# Design review of a minibinder against a Listeria YopX domain protein

The target was a YopX protein domain-containing protein from Listeria, and the sequence used may represent a single domain of it.

Target sequence: MIRINDLWNREELLIKNGIHFSDGSGVEVEISYYPVPDIKKGHYFSFLDVYKEDQENMTKIDVFKEIKLSNGFYCCVGEGSYGSEGFVAYLDERKNLLWVLYSETSNPFVNIMEECEGIVVAESSANFKIRLDVNKPTSLILK

The starting binder was a 64-residue miniprotein with three helices.

Starting sequence: MSRKLKKILEDAHAAMKARAAANGLDPVGVSEYLGFVRLNSKTEEEFYRYLDEAIEWLDEKIAQ

In silico complex, binder last:
């Protein structure tokens, strides 16, 4: 059975706005920046259900920056293949994917830093920032 | 957007980023413009028109 980590290892993500967790669950998240930045959270979804509906609805990703966090885990940011996409990924100490925030509309995420233990700030090329708790990324907010 | 247009956009994105980088430009600007093309094209005719404009924009940036 295909898992999100299998896609990640192939440098691919499903084109589904939200946070995708390694356990196959997800939470819809829509990010917009015009006229002002906004984040809207939606329903839970299943990776497998989304994958089965359209196995070709994928984007190939590029990582722009990776940082090692104070807990020894990693975050990285980047874009997809279609221009407006961005992602923020959280990886364990062996760089296995734990979760990834993907957006079709955020524009690329081009920078990331650890603000304090377990809290990261990712910057979109559209000049907005999001703040995430790596242990509860569903609590993400605009900074 | 159709599978045909998505493939065209994917290929353009890769080629234009490489061209920008080869000319000392930040490829993120390409990603932003092609994001506009993806999100705002309502017809195939608009897609090609906006894509042509994105290519012209990159030509102008390189010439600067």
């Amino acid at each position: 059975m295909i898992r999100i980590n299998d896609l990640w290892n192939r440098e691919e993500l499903l084109i589904k706005n939200g946070i995708h967790f390694s356990d196959g669950s997800g939470v819809e998240v829509e990010i917009s920046y015009y006229p002002v930045p906004d984040i809207k959270k939606g329903h839970y979804f299943s990776f497998l259900d989304v994958y089965k509906e359209d196995q070709e609805n994928m984007t190939k990703i590029d990582v722009f920056k990776e940082i090692k966090l104070s807990n020894g885990f990693y975050c990285c940011v980047g874009e997809g293949s279609y221009g407006s996409e961005g992602f923020v990924a959280y990886l364990d100490e062996r760089k296995n994917l734990l979760w990834v925030l993907y957006s079709e509309t955020s524009n690329p995420f081009v920078n990331i830093m650890e603000e304090c233990e377990g809290i990261v700030v990712a910057e979109s090329s559209a000049n907005f920032k999001i703040r995430l708790d790596v242990n509860k990324p569903t609590s993400l907010i605009l900074k | 957007m159709s599978r045909k247009l998505k493939k065209i956009l994917e290929d353009a994105h890769a080629a234009m980023k490489a061209r920008a980088a080869a000319n000392g430009l930040d490829p993120v600007g390409v990603s932003e413009y092609l994001g506009f093309v993806r999100l705002n094209s309502k017809t195939e005719e608009e897609f090609y028109r906006y894509l042509d404009e994105a290519i012209e924009w990159l030509d102008e940036k390189i010439a600067q």

The site on the target centred on a loop running from Gly80 to Glu85, which included the aromatic Tyr82. Nearby strands supplied the acidic Asp62 and Glu79, the basic Lys60 and the hydrophobic Phe64 and Val110. Other loops added Asp54, Glu56, Asn57, Glu104, Thr105, Pro108 and Ser125. The binder met this surface with its first and second helices.

Nothing here was measured experimentally: all structures and binding effects were computational predictions. Each variant was made from the best design so far, called the working design, and compared with it.

## Serine in place of Thr43

The binder bearing serine in place of Thr43 was predicted to stick to the target about as well as the starting design. Position 43 lay in a binder loop, where neither residue made a lasting contact with the target. The mutation kept a hydroxyl and removed only a methyl group, which the interface apparently did not need. Thr43 was retained.

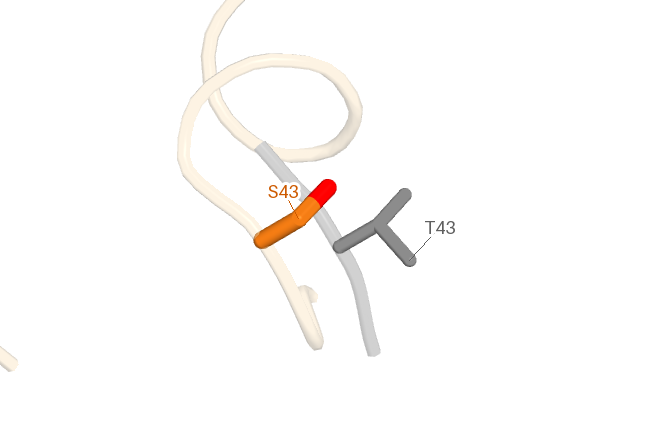
Serine (orange) in place of binder Thr43 (gray), with no target residue (blue in the close-ups) near enough to be drawn. Each close-up shows one of several predicted models, with close polar atoms joined by dashes; a bond that most other predictions lack is treated as absent in the text.

## Tyrosine in place of Lys17

Tyrosine in place of Lys17 was worth a look, because it severely impaired predicted binding. From the binder's first helix, lysine had formed salt bridges with target Asp62 and Glu79. The tyrosine variant could not be placed reliably on the target, so its contacts were unknown. A bulky, neutral ring was probably a poor substitute for a flexible, positively charged side chain beside these carboxylates. Lys17 stayed.

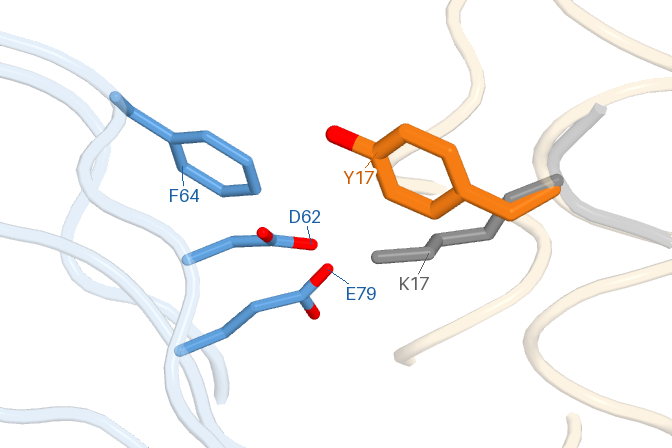
Tyrosine in place of binder Lys17, overlaid on the earlier design's pose, with target Asp62, Phe64 and Glu79.

## Valine in place of Lys6

The variant with valine in place of Lys6 was predicted to engage the target far less strongly than the working design did. Lys6, in the first helix, had hydrogen-bonded to target Asn57 and rested against target Tyr82. With valine, no dependable binding arrangement emerged. Valine branches close to the backbone and is less favorable in a helix, so it may have disturbed the helix or fitted awkwardly against the ring. The mutation was dropped.

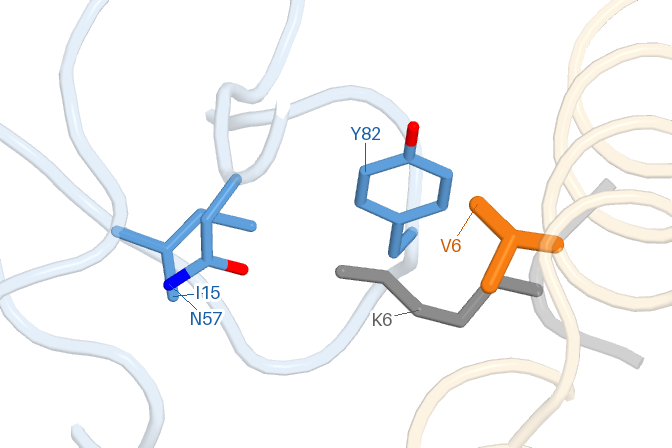
Valine in place of binder Lys6, with target Ile15, Asn57 and Tyr82.

## Lysine in place of Ala21

Here lysine in place of Ala21 raised predicted binding. Neither residue at this first-helix position touched the target consistently, so direct contacts did not explain the gain. Extra positive charge one turn from binder Lys17 may have complemented the acidic site at a distance. Lys21 became part of the working design.

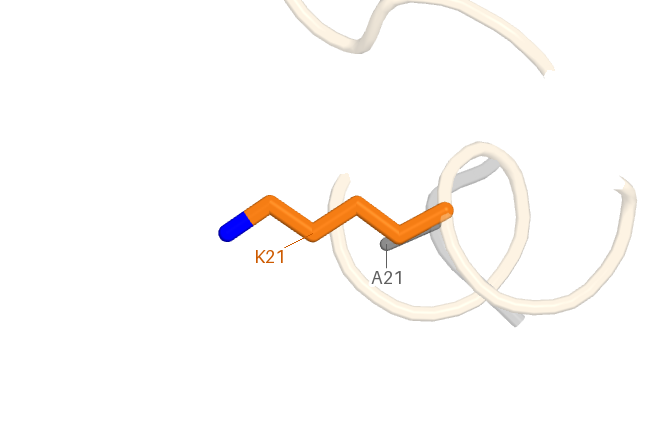
Lysine in place of binder Ala21, with no target residue close enough to be shown.

## Glutamate in place of Leu34

The binder bearing glutamate in place of Leu34 was expected to stick to the target far worse than the working design. Leu34, in the second helix, had only grazed target Tyr82 and Gly83, yet the variant yielded no trustworthy model of the complex. Glutamate may have put a charge where it was poorly solvated, close to an acidic surface, or removed hydrophobic support within the binder. Leu34 was kept.

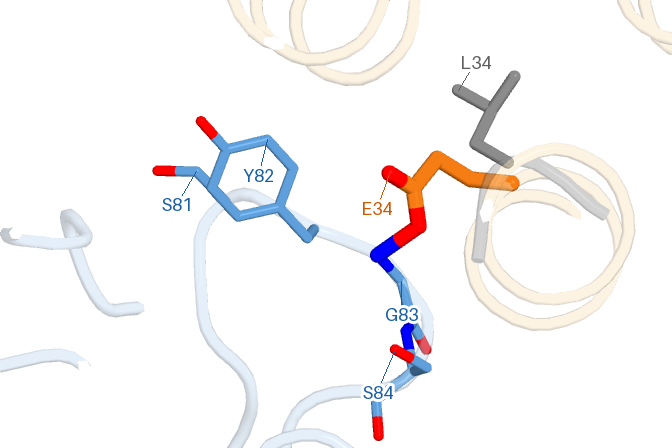
Glutamate in place of binder Leu34, with target Ser81, Tyr82, Gly83 and Ser84.

## Asparagine in place of Lys17

Asparagine in place of Lys17 merited a look, because it sharply weakened computed binding. Where lysine had paired with target Asp62 and Glu79, the variant's position on the target was left uncertain. Asparagine can donate hydrogen bonds but is short and uncharged, which suggested that polarity alone could not satisfy these acids. The working design was unchanged.

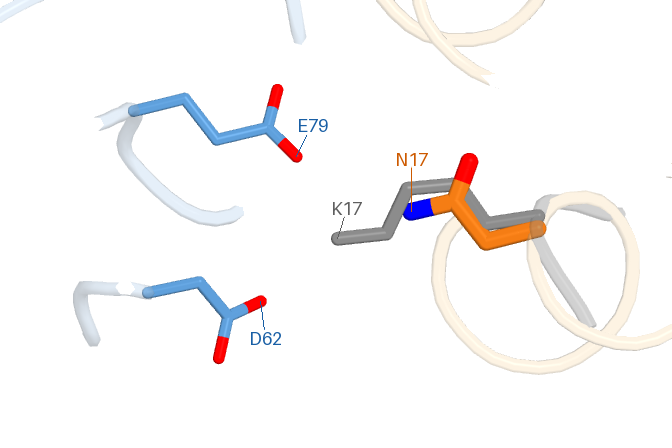
Asparagine in place of binder Lys17, with target Asp62 and Glu79.

## Leucine in place of Lys17

The variant with leucine in place of Lys17 engaged the target far less strongly in the predictions than the working design did. No convincing bound arrangement replaced the one in which lysine reached target Asp62 and Glu79. Leucine suits a helix and resembles the hydrocarbon part of lysine, so the likely loss was the charged amino group at the tip. Leucine was not adopted.

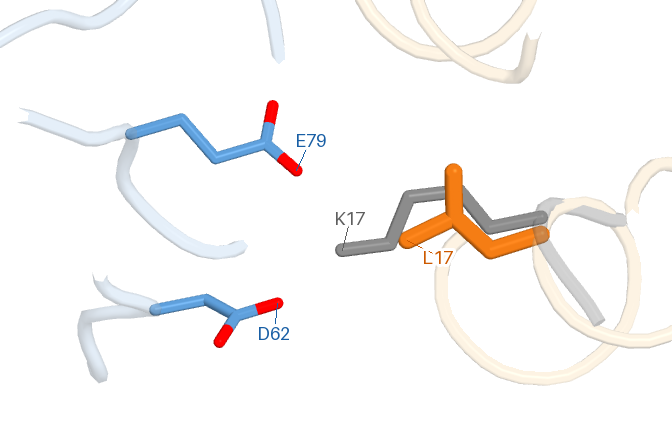
Leucine in place of binder Lys17, with target Asp62 and Glu79.

## Glutamine in place of Ser31

Here glutamine in place of Ser31 greatly lowered predicted binding. The second-helix serine had hydrogen-bonded to target Glu79 and sat against target Gly83. Gln31 instead lay against target Pro108, hydrogen-bonded to target Ser125 and made a backbone-to-backbone hydrogen bond with target Ser84.

Elsewhere, binder Glu10 gained a salt bridge with target Lys60, but binder Lys17 lost its bridge to target Asp62, and binder Glu32 lost its hydrogen bond to target Ser125. The longer side chain probably did not fit the space serine had occupied and shifted the interface, at a cost the new contacts could not repay. Ser31 remained.

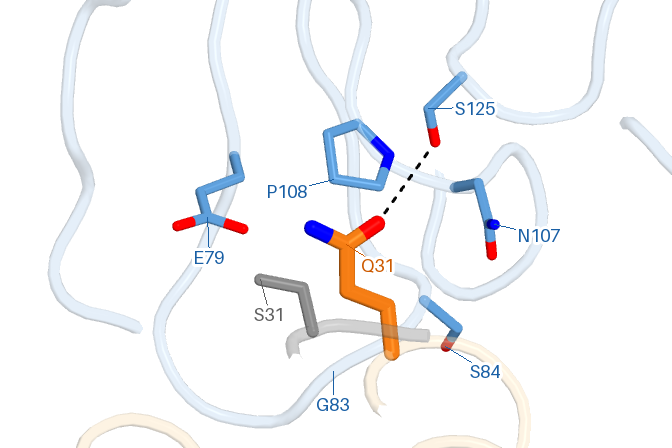
Glutamine in place of binder Ser31, with target Glu79, Gly83, Ser84, Asn107, Pro108 and Ser125.

## Glutamine in place of Arg38

The binder bearing glutamine in place of Arg38 was predicted to hold the target less well than the working design. From the second helix, arginine had lain against target Tyr82, hydrogen-bonded to target Ser84, and engaged target Glu104 through a salt bridge and a hydrogen bond to its backbone. Glutamine preserved only the bond to Ser84. It appeared to lack the reach and charge needed to span these target loops, and Arg38 was retained.

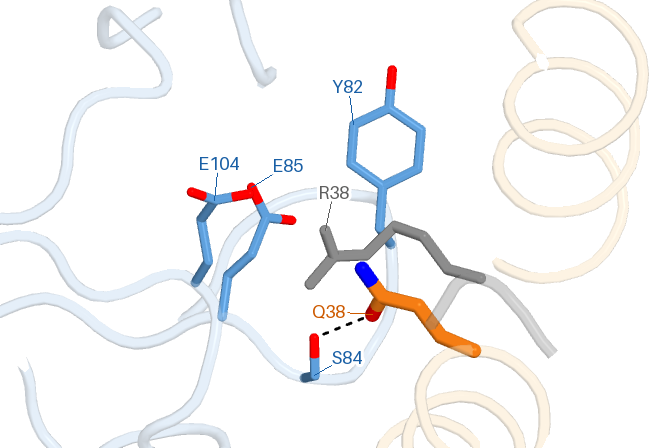
Glutamine in place of binder Arg38, with target Tyr82, Ser84, Glu85 and Glu104.

## Serine in place of Val28

Serine in place of Val28 was worth a look, because it impaired modelled binding. Valine, in the second helix, had made hydrophobic contact with target Phe64, whereas serine merely brushed target Ser125. Binder Ser31 gained contact with target Pro108, but this apparently did not compensate for taking a nonpolar partner away from the phenyl ring. Val28 stayed.

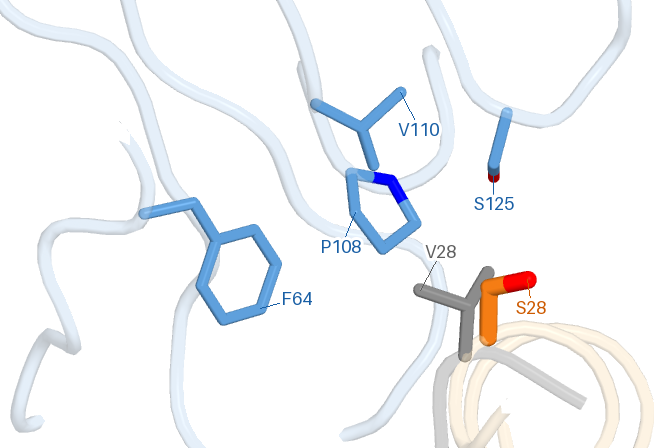
Serine in place of binder Val28, with target Phe64, Pro108, Val110 and Ser125.

## Threonine in place of His13

The variant with threonine in place of His13 was computed to engage the target much less strongly than the working design did. The first-helix histidine had nestled against target Ser81 and hydrogen-bonded to its backbone, while threonine hardly reached that residue.

Binder Ser31 also lost contact with target Gly83 and gained a backbone-to-backbone hydrogen bond with target Ser84, and binder Arg38 gained a hydrogen bond to the Gly83 backbone. Threonine seemed too short to hold the target loop as histidine had. The mutation was set aside.

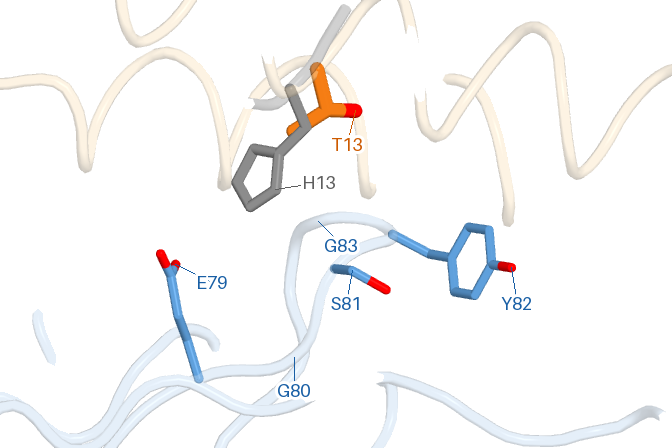
Threonine in place of binder His13, with target Glu79, Gly80, Ser81, Tyr82 and Gly83.

## Aspartate in place of Lys6

Here aspartate in place of Lys6 kept predicted binding roughly steady. In the model of this working design, lysine's only steady partner was target Tyr82, and aspartate maintained that contact. Binder Arg3 gained a salt bridge with target Asp54, while binder Arg38 lost its hydrogen bond to the backbone of target Glu104.

Tolerance of a charge reversal suggested that position 6 did not require a positive charge, and that valine's difficulty had more to do with its shape. With no clear gain, the working design kept Lys6.

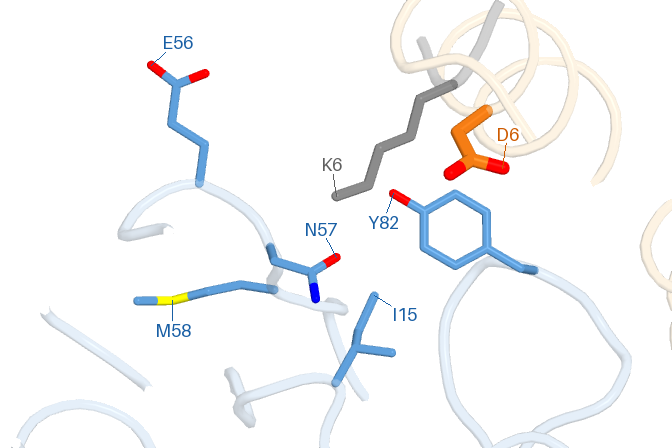
Aspartate in place of binder Lys6, with target Ile15, Glu56, Asn57, Met58 and Tyr82.

## Tryptophan in place of His13

The binder bearing tryptophan in place of His13 was predicted to stick far worse than the working design. Histidine had fitted against target Ser81 and bonded to its backbone, but the variant had no well-defined placement. Tryptophan also offers an aromatic ring and a hydrogen-bond donor, so its bulk or donor geometry was the likely obstacle. Together with the threonine result, this pointed to a closely specified fit, and His13 was kept.

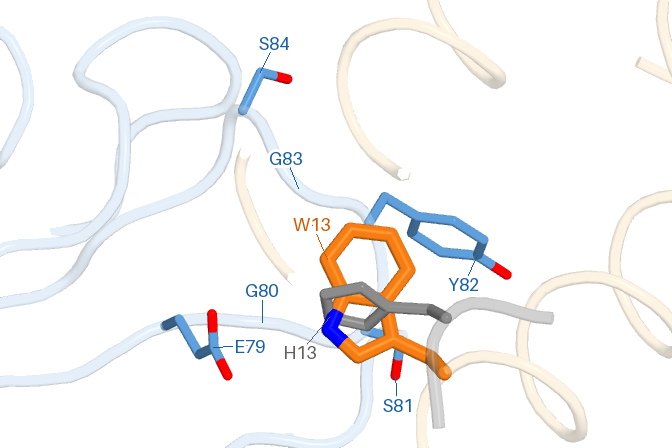
Tryptophan in place of binder His13, with target residues Glu79 through Ser84.

## Histidine in place of Lys17

Histidine in place of Lys17 deserved a look, because it greatly reduced expected binding. The complex could no longer be modelled with confidence, leaving no evidence of a substitute for lysine's salt bridges with target Asp62 and Glu79. Histidine is shorter than lysine and mostly uncharged near neutral pH. Like tyrosine, asparagine and leucine, it probably failed to deliver a positive charge to the acids. Lys17 again stayed.

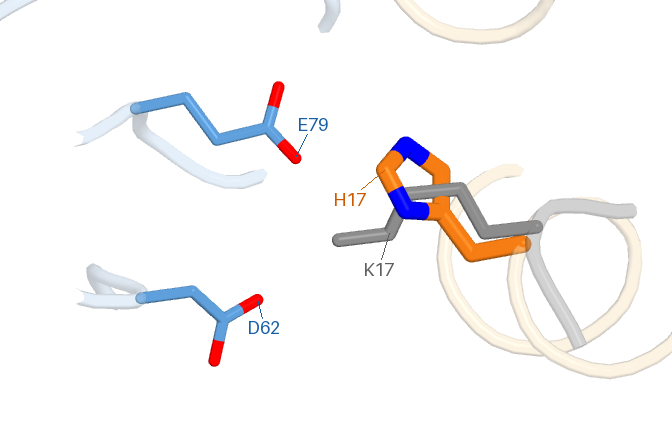
Histidine in place of binder Lys17, with target Asp62 and Glu79.

## Arginine in place of Ile55

The variant with arginine in place of Ile55 was predicted to engage the target more strongly than the working design did. Position 55 lay in the binder's third helix, and neither residue had a persistent target partner, so the contacts offered no explanation. A more favorable overall charge or an effect on the binder's own fold was possible. Arg55 was carried forward alongside Lys21.

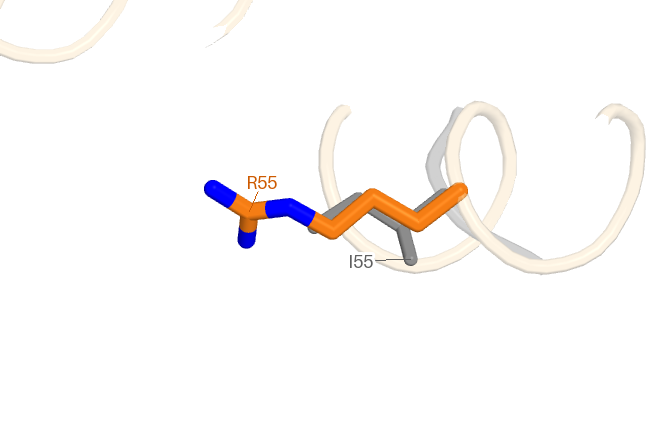
Arginine in place of binder Ile55, with no target residue near enough to appear.

## Methionine in place of Lys6

Here methionine in place of Lys6 raised predicted binding. In the current working design, lysine had touched target Tyr82 and hydrogen-bonded to target Asn57. Methionine gave up the hydrogen bond but stayed against the ring. Binder Arg38 gained a salt bridge with target Glu85 while losing its hydrogen bonds to target Ser84 and the Glu104 backbone, and binder Leu39 came to rest against target Thr105.

Methionine is unbranched, nonpolar and comfortable in a helix, which may explain why it suited a position where valine fared badly and aspartate made little difference. The rearranged second-helix contacts may also have contributed. Met6 joined the working design.

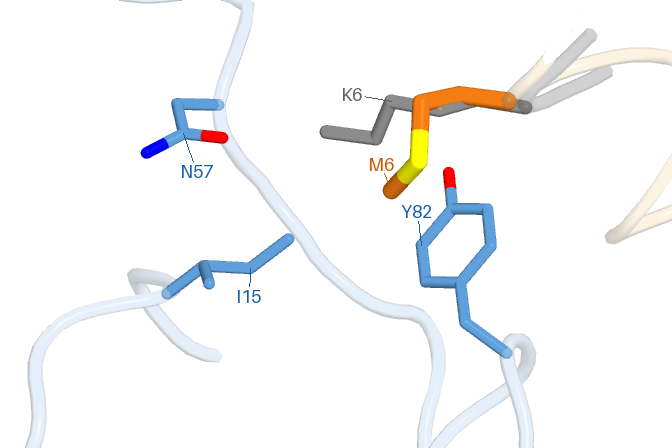
Methionine in place of binder Lys6, with target Ile15, Asn57 and Tyr82.

## The final design

The best design overall carried methionine in place of Lys6, lysine in place of Ala21 and arginine in place of Ile55. It was predicted to bind far better than the starting design, and its interface was modelled with confidence.

Final sequence: MSRKLMKILEDAHAAMKARAKANGLDPVGVSEYLGFVRLNSKTEEEFYRYLDEAREWLDEKIAQ

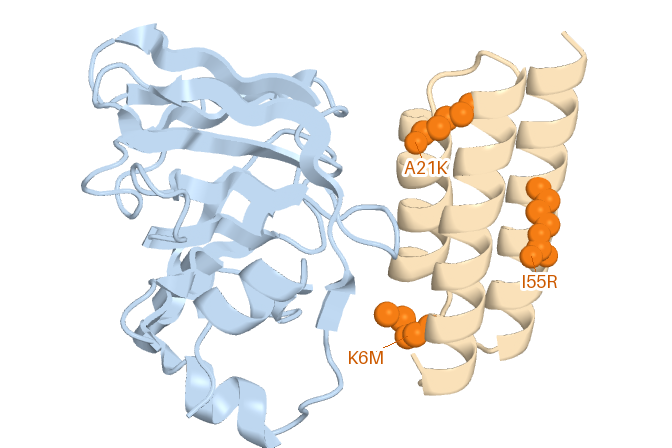
The whole final complex, with the target in pale blue, the binder in pale orange, and binder Met6, Lys21 and Arg55 as orange spheres.

## What this target wanted from a binder

On the binder's first helix, the predictions favored a long, positively charged side chain at position 17, where lysine paired with target Asp62 and Glu79, and histidine at position 13 against target Ser81. Methionine was the best residue tried at position 6, where it joined binder Leu9 and Glu10 around target Tyr82.

On the second helix, they favored a nonpolar Val28 against target Phe64 and Val110, a small hydrogen-bonding Ser31 beside target Glu79, and a long, cationic Arg38 reaching target Glu85 and Glu104. Away from direct contact, Lys21 and Arg55 each improved predicted binding, although the role of their charge remained an inference.

The final model also paired binder Arg3 with target Asp54 and Glu56, binder Glu10 with target Lys60, binder Glu32 with target Ser125, and binder Leu39 with target Thr105. These binder positions, like Leu9, were never varied, so their preferences remained open.

The predictions argued most strongly against neutral replacements for binder Lys17, a shorter or bulkier residue for His13, a longer one for Ser31, valine at position 6 and glutamate at position 34, despite Leu34's light contact. Serine at position 28 and glutamine at position 38 carried smaller but clear predicted costs.